# Editing a nanobody against a DUF779 protein

The target is a DUF779 domain-containing protein from Ideonella.

Target sequence: MTDVPRVVATEAARALLARLRAKHGEILIYQSHGCCDGSTPMAFKPTELNLGKDDLRYGEIDGTPLWMGRTQVDYTIGTQLILDVGQGSLGTFSLEDGEGQHFKTTSRAWTDQEFAWLRANPLE

Starting nanobody, numbered sequentially: QVQLVETGGGLVQPGGSLRLSCTASGFISSNDVMTWYRQAPGKQRELVAVILGAGSVTNYTDSVRGRFTISRDNTKNMVYLQMNSLKPEDTAVYYCNVLGNESWGQGTQVTVSS

In silico complex, binder last:
Amino acid sequence: MTDVPRVVATEAARALLARLRAKHGEILIYQSHGCCDGSTPMAFKPTELNLGKDDLRYGEIDGTPLWMGRTQVDYTIGTQLILDVGQGSLGTFSLEDGEGQHFKTTSRAWTDQEFAWLRANPLE
Amino acid sequence: QVQLVETGGGLVQPGGSLRLSCTASGFISSNDVMTWYRQAPGKQRELVAVILGAGSVTNYTDSVRGRFTISRDNTKNMVYLQMNSLKPEDTAVYYCNVLGNESWGQGTQVTVSS
């Protein structure tokens, strides 16, 4: 009945995104992978990126798009991606480095009803 | 933890070029964040370049932007740093790594001197 979002965010993550938009204007999130413990979402200005055919717009949070490499979609699509915030910078040139914070993700398994909806409404 | 091996350093004159290579001993996903750092004597290790995704996103510290290019070859488990228009202030030991990895290689020395 209600659309099933592939990516959502905690209030802390939404607040950090709002601060970044206020400081930097238009931004996006690029979902990357770190060694050993999983994903490393990072915020950039669109002018800092060379997105192409191998990148996919996976979703959005409050108008901020989240992108990932097309090959990463298979590892991510089985769960709902939940954007959250950790304290401390990861030192990665991302915009949130300047805030002394970093993004992180957690995940939630789909219900059967959600999965049925997602199968009927695939990414492009 | 992944073990990294850096190669390609050497002595070069100002304005010269070098290409550094980084080989990982373990599995590296095409989606892992790969980095290059450098450390000059008596200074802290500093981030130089980063490559994200399958190579679609790169970024650099300001002092090397336009002169250095990071790239990767996921079929060979290799990461490269092409360094052009080298300056004496680029002199350092260069290290590659994967974000989140706590092990460091020996690094490779780059010396830019006339």
């Amino acid at each position: 009945m209600t659309d099933v979002p592939r990516v959502v965010a905690t209030e802390a993550a939404r607040a950090l995104l709002a601060r970044l938009r206020a400081k930097h204007g238009e931004i996006l999130i690029y979902q990357s992978h770190g060694c050993c413990d999983g994903s490393t979402p990072m915020a950039f200005k669109p002018t800092e990126l060379n997105l192409g055919k191998d990148d996919l717009r996976y979703g959005e949070i409050d108008g901020t798009p989240l992108w990932m490499g097309r090959t990463q979609v298979d590892y991510t699509i089985g769960t709902q991606l939940i954007l959250d915030v950790g304290q401390g910078s990861l030192g990665t040139f991302s915009l949130e480095d300047g805030e002394g914070q970093h993004f992180k993700t957690t995940s939630r398994a789909w219900t059967d009803q959600e999965f049925a909806w997602l199968r009927a409404n695939p990414l492009e | 933890q992944v073990q990294l091996v850096e190669t390609g350093g050497g002595l070069v004159q100002p304005g010269g070029s070098l290409r550094l290579s980084c080989t990982a001993s373990g599995f590296i996903s095409s989606n892992d964040v790969m980095t290059w750092y450098r450390q000059a004597p008596g200074k802290q290790r500093e981030l130089v370049a980063v490559i994200l995704g399958a190579g679609s996103v790169t970024n650099y510290t300001d002092s090397v932007r336009g002169r250095f290019t990071i790239s990767r070859d996921n079929t060979k488990n290799m990461v490269y740093l092409q360094m052009n228009s080298l300056k004496p202030e680029d002199t350092a030991v260069y290290y590659c790594n994967v974000l989140g990895n706590e092990s460091w290689g020996q690094g490779t020395q780059v010396t830019v001197s006339s």

All structures and effects on binding here are computed predictions, not measurements.

## 1. N31T and N59F

These edits fall in the binder's CDR1 and CDR2. The starting design has no reliable placement on the target, so neither asparagine has known partners. If tested, this candidate should come out behind the start. It too lacks a dependable pose, so contacts cannot explain the result.

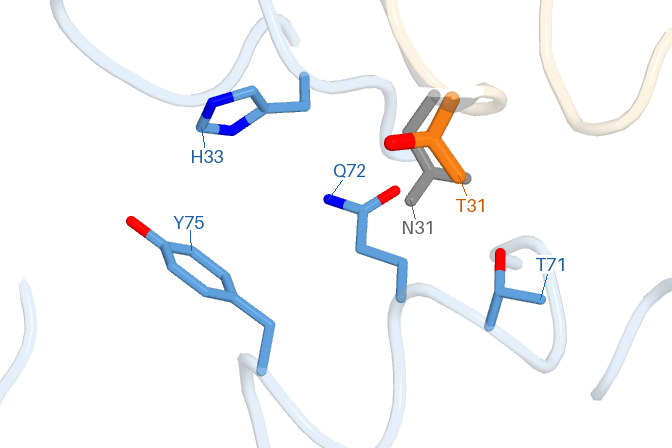
N31T near target H33, T71, Q72 and Y75, with the old side chain gray, the new one orange and target residues blue. The close-ups each come from a single predicted structure, whose polar contacts are dashed; the discussion ignores those that don't recur across predictions.

## 2. N31K

The same CDR1 asparagine becomes a long, positively charged lysine. Relative to the start, this is predicted to make a poorer binder. The pose stays uncertain, and the edit is dropped.

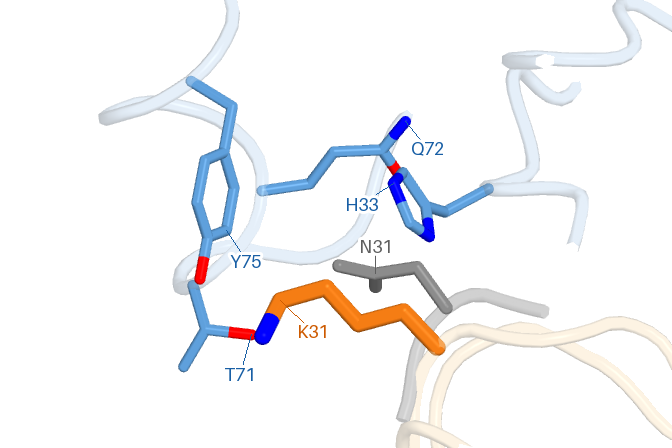
N31K near target H33, T71, Q72 and Y75.

## 3. N31S and G53L

Binder N31 shrinks to serine, while G53 in CDR2, also without known partners, gains a leucine side chain. The predicted interaction suffers. With no trustworthy pose, neither edit can be singled out.

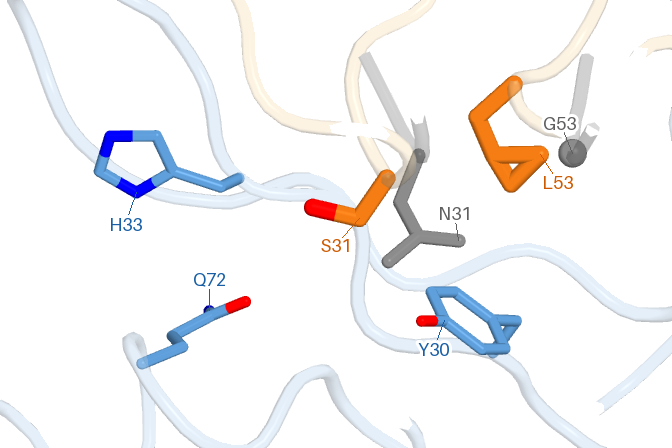
N31S and G53L near target Y30, H33 and Q72, with the old binder laid onto the new pose.

## 4. V50L

Binder V50 in CDR2, whose partners are likewise unknown, becomes the longer leucine. This candidate should fall behind the start. Its placement remains unresolved, and the starting design is still the best design so far.

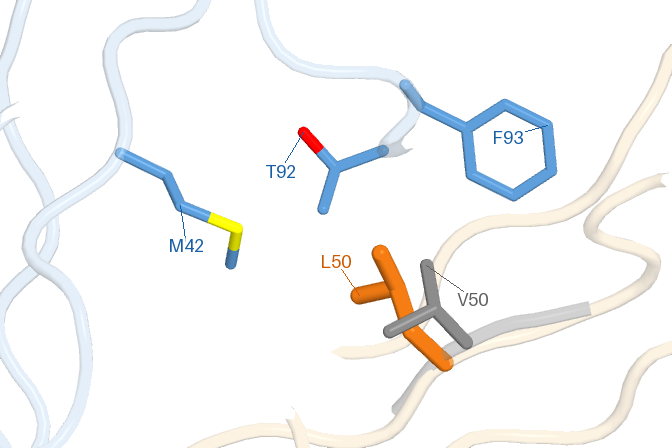
V50L near target M42, T92 and F93.

## 5. D32T

This edit removes a negative charge from CDR1, at another position with no assigned contacts. It is predicted to make a better binder and is kept. A credible pose now appears, although binder T32 only grazes target H33. Losing the charge or changing the loop's shape may matter more than that faint contact.

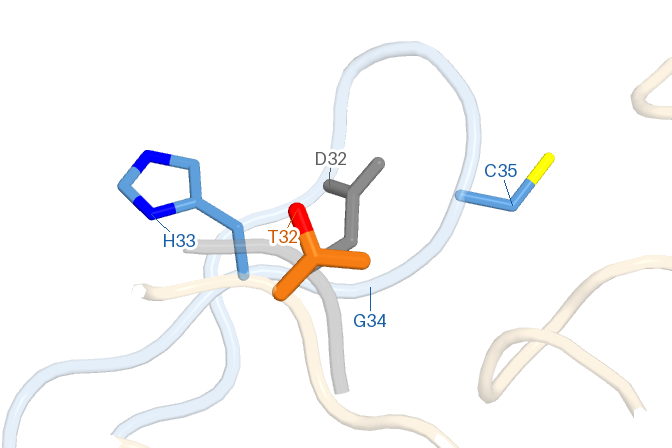
D32T near target H33, G34 and C35.

## 6. S56A and V57A

In CDR2, binder S56 hydrogen-bonds to target D55 and, backbone to backbone, to target N50. Binder V57 rests against target F44 and L49. With both changed to alanine, the predicted interaction is essentially unaffected. A56 just brushes target N50, while A57 finds target Y30, which perhaps offsets the lost contacts. Neither edit is kept.

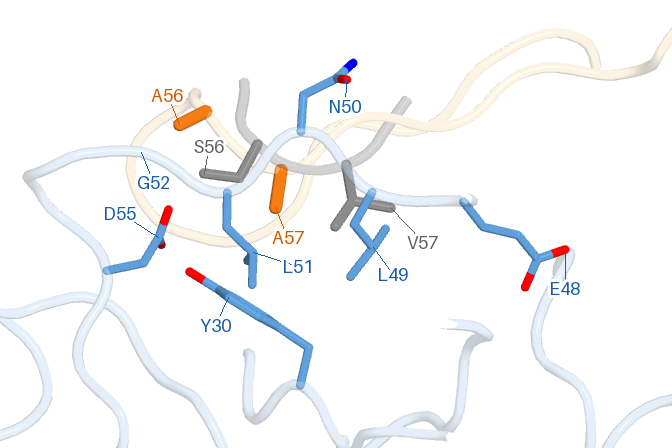
V57A and S56A near target Y30, L49, N50 and D55.

## 7. N59M and G100Y

Binder N59 lies against target F93, and G100 in CDR3 skims target C35. If tested, this candidate should come out ahead of the best design so far.

M59 reaches target F44 and E48 as well as F93. Y100 covers target G38, T40 and L90 and hydrogen-bonds to the backbone of target S39, while binder L99 also meets L90. Both edits plausibly bury more nonpolar surface, and they go forward together.

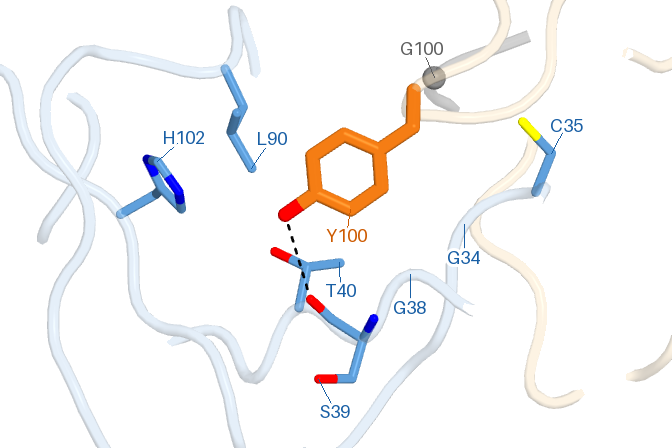
G100Y near target G38, S39, T40 and L90.

## 8. N31D and Y100R

Binder N31 now shares a backbone hydrogen bond with target H33 and leans on target Q72. Y100 holds the contacts just described. The two edits are predicted to make a better binder, and both are kept.

D31 retains the old contacts and adds hydrogen bonds to target T71, Q72 and Y75, all suitable donors for a carboxylate. R100 stays against target L90 and bonds to target H102, but gives up the tyrosine's other partners. The aspartate is a tempting explanation, though this pair does not isolate it.

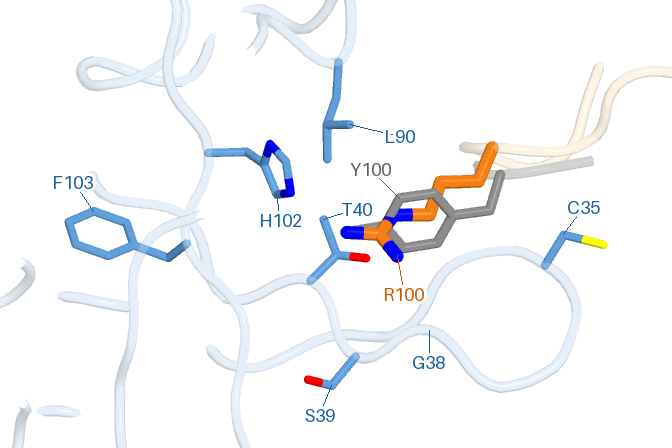
Y100R near target G38, S39, T40, L90 and H102.

## 9. R100L

Leucine replaces the CDR3 arginine that touches target L90 and bonds to target H102. The predicted interaction benefits, and the edit is kept. L100 loses the hydrogen bond but nestles against target G34, G38, T40 and L90. Glycines leave backbone exposed, and a compact nonpolar side chain probably covers this patch better than a flexible, charged one.

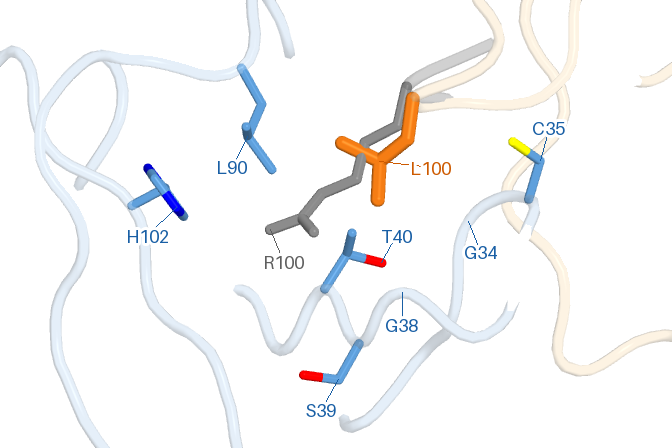
R100L near target G34, G38, T40 and L90.

## 10. V50A

Binder V50, which sits against the ring of target F93, loses two methyl groups. This candidate should come out far behind the best design so far.

A50 hardly reaches the ring. Other contacts also go: binder L47 with target T92, binder S56 with target Y30, and binder M59 with target E48. A gap here seems to loosen the surrounding interface, so valine stays.

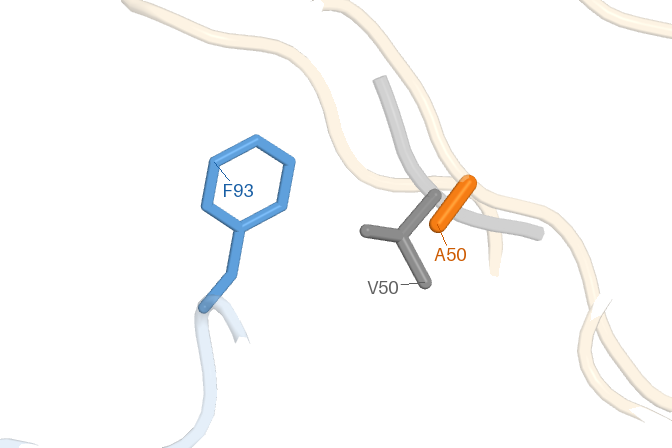
V50A beside target F93.

## 11. L52F

Binder L52 in CDR2 fits against target Y30, S32 and M42. Phenylalanine here is predicted to make a poorer binder and is dropped. The ring trades target S32 for F44, while binder S56 loses its contact with target Y30 and its bonds to target N50 and D55. The extra bulk probably displaces the loop.

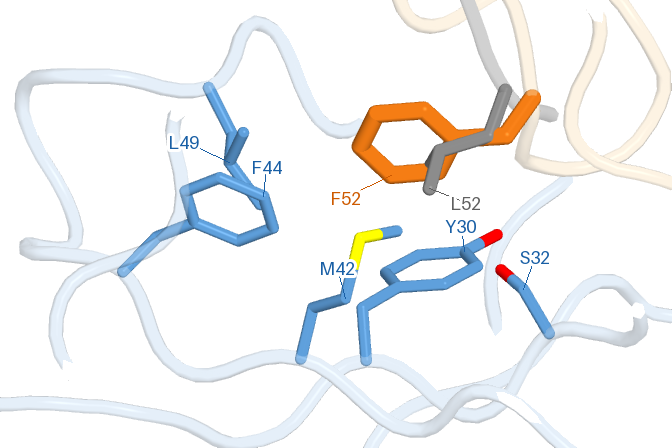
L52F among target Y30, S32, M42 and F44.

## 12. T32H and V50I

Binder T32 lightly touches target H33 and G34, and V50 still lies against target F93. The predicted interaction benefits, so both edits go forward.

The new residues keep the same partners, while binder D31 loses its bond to target Q72 and binder L99 leaves target L90. These contacts do not explain the gain. Isoleucine may fill the space beside F93 better, but histidine could contribute, and size alone is no guide: leucine at position 50 did not help the starting design.

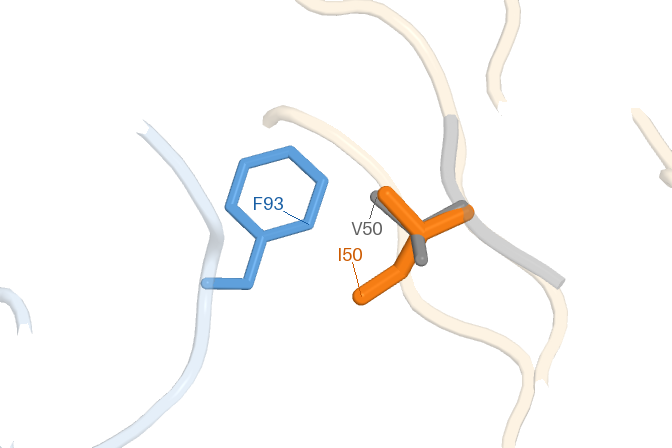
V50I beside target F93.

## 13. G55T

Binder G55 in CDR2 makes only a glancing contact with target N50. With threonine here, the candidate should trail the best design so far. T55 finds no lasting partner. Binder L52 loses target S32, and binder S56 loses its packing against target Y30 and its backbone bond to target N50. Threonine's branching next to the backbone may distort the loop, and glycine stays.

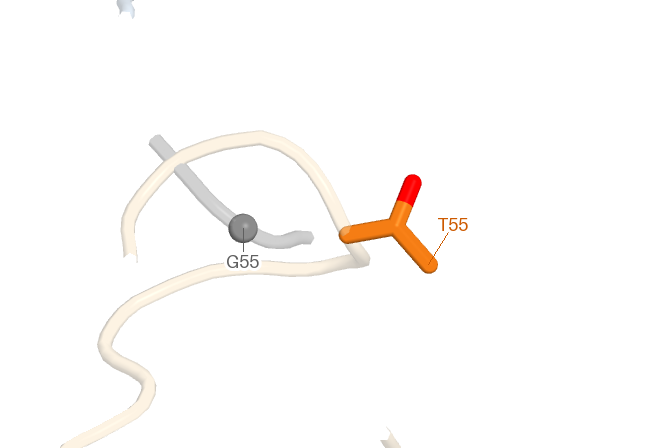
G55T, with no target residue close enough to be drawn.

## 14. S56N and L99V

Binder S56 hydrogen-bonds to target Y30, N50 and D55. In CDR3, L99 shares a backbone bond with target C35 and contacts target T40 and T92. The pair is predicted to make a poorer binder and is dropped.

N56 has no steady partner. V99 keeps the backbone bond and target T40 but exchanges T92 for M42 and L90. Binder Y37 gains a bond to the backbone of target G91, while binder L52 and V57 lose contacts. Since candidate 6 tolerated losing serine's bonds, their loss alone may not explain the decline.

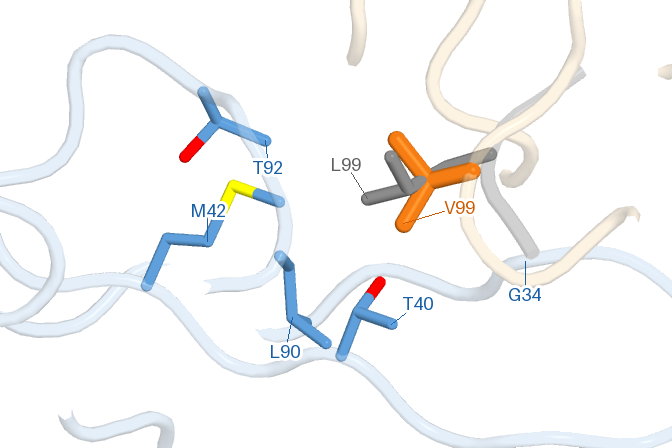
L99V near target T40, M42, L90 and T92.

## 15. L52I and G55Y

Binder L52 now contacts target Y30, S32, M42 and F44, while G55 grazes target N50. The predicted interaction is about unchanged, and neither edit is kept. I52 loses only M42, Y55 still just skims N50, and binder H32 settles against target G34. Position 55 thus appears able to hold a large side chain, at least alongside I52.

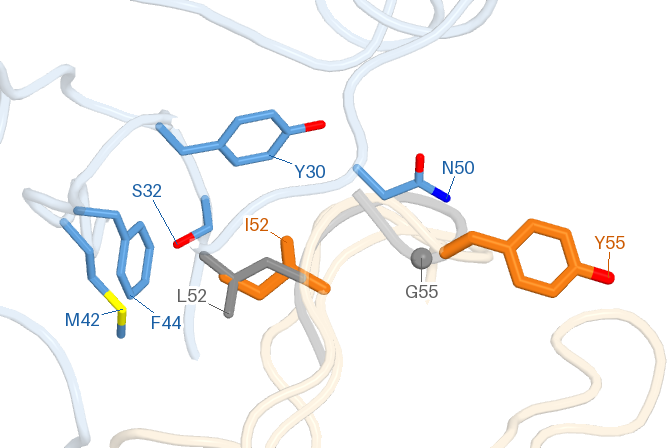
L52I and G55Y near target Y30, S32, M42, F44 and N50.

## 16. G53N and L99K

Binder G53 lightly touches target Y30, while L99 bonds to the backbone of target C35 and lies against target T40 and T92. If tested, this candidate should come out far behind the best design so far, and it is dropped. The model can no longer place the binder reliably. Burying lysine's charge could be costly, as could losing glycine's flexibility, but the two cannot be separated.

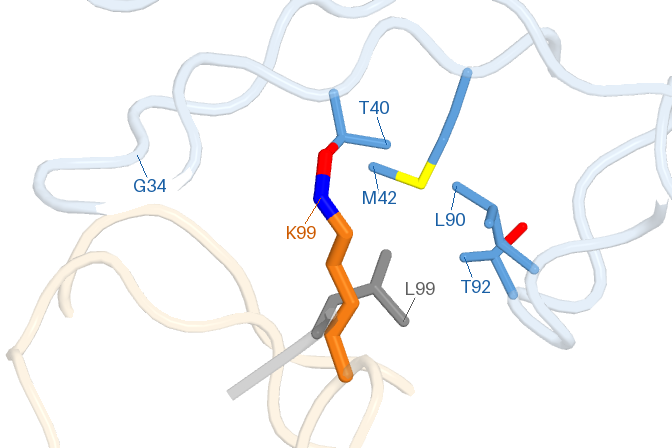
L99K near target G34, T40, M42, L90 and T92.

## The final design

Candidate 12 is the best overall, carrying N31D, D32H, V50I, N59M and G100L relative to the start. It is predicted to bind far better, with a confidently modelled interface.

Final sequence: QVQLVETGGGLVQPGGSLRLSCTASGFISSDHVMTWYRQAPGKQRELVAIILGAGSVTMYTDSVRGRFTISRDNTKNMVYLQMNSLKPEDTAVYYCNVLLNESWGQGTQVTVSS

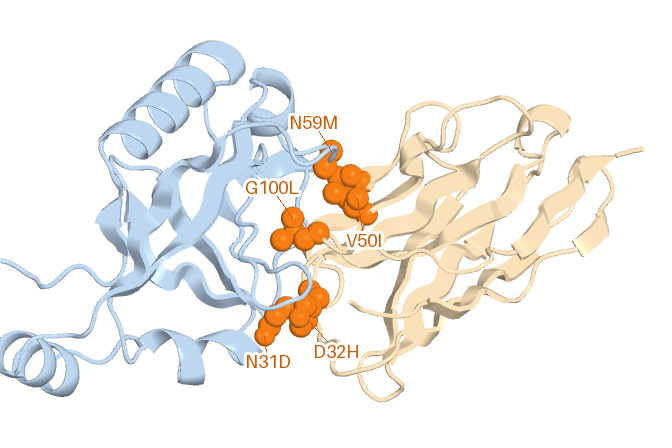
The final complex, with the target pale blue, the binder pale orange and side chains that differ from the start as orange spheres.

## What this target wants

The predictions favor medium-sized nonpolar side chains across two patches. Binder L47, I50, L52, V57 and M59 cover the surface around target Y30, M42, F44 and F93. Binder V98, L99 and L100 cover target G34, C35, G38, T40 and L90, with leucine preferred over arginine at position 100.

Polar contacts complete the modelled interface. Binder D31 bonds to target T71 and Y75, and binder S30 also bonds to T71. The backbones of binder D31 and V33 pair with target H33, and that of L99 with target C35. Binder S56 also forms hydrogen bonds, but these appear more dispensable.

In the binder, the predictions argue against aspartate at 32, phenylalanine at 52, threonine at 55 and especially alanine at 50. Lysine at 31 also fared poorly in the starting design. The evidence against asparagine at 53 or 56, and valine or lysine at 99, is less direct, because each came with another edit.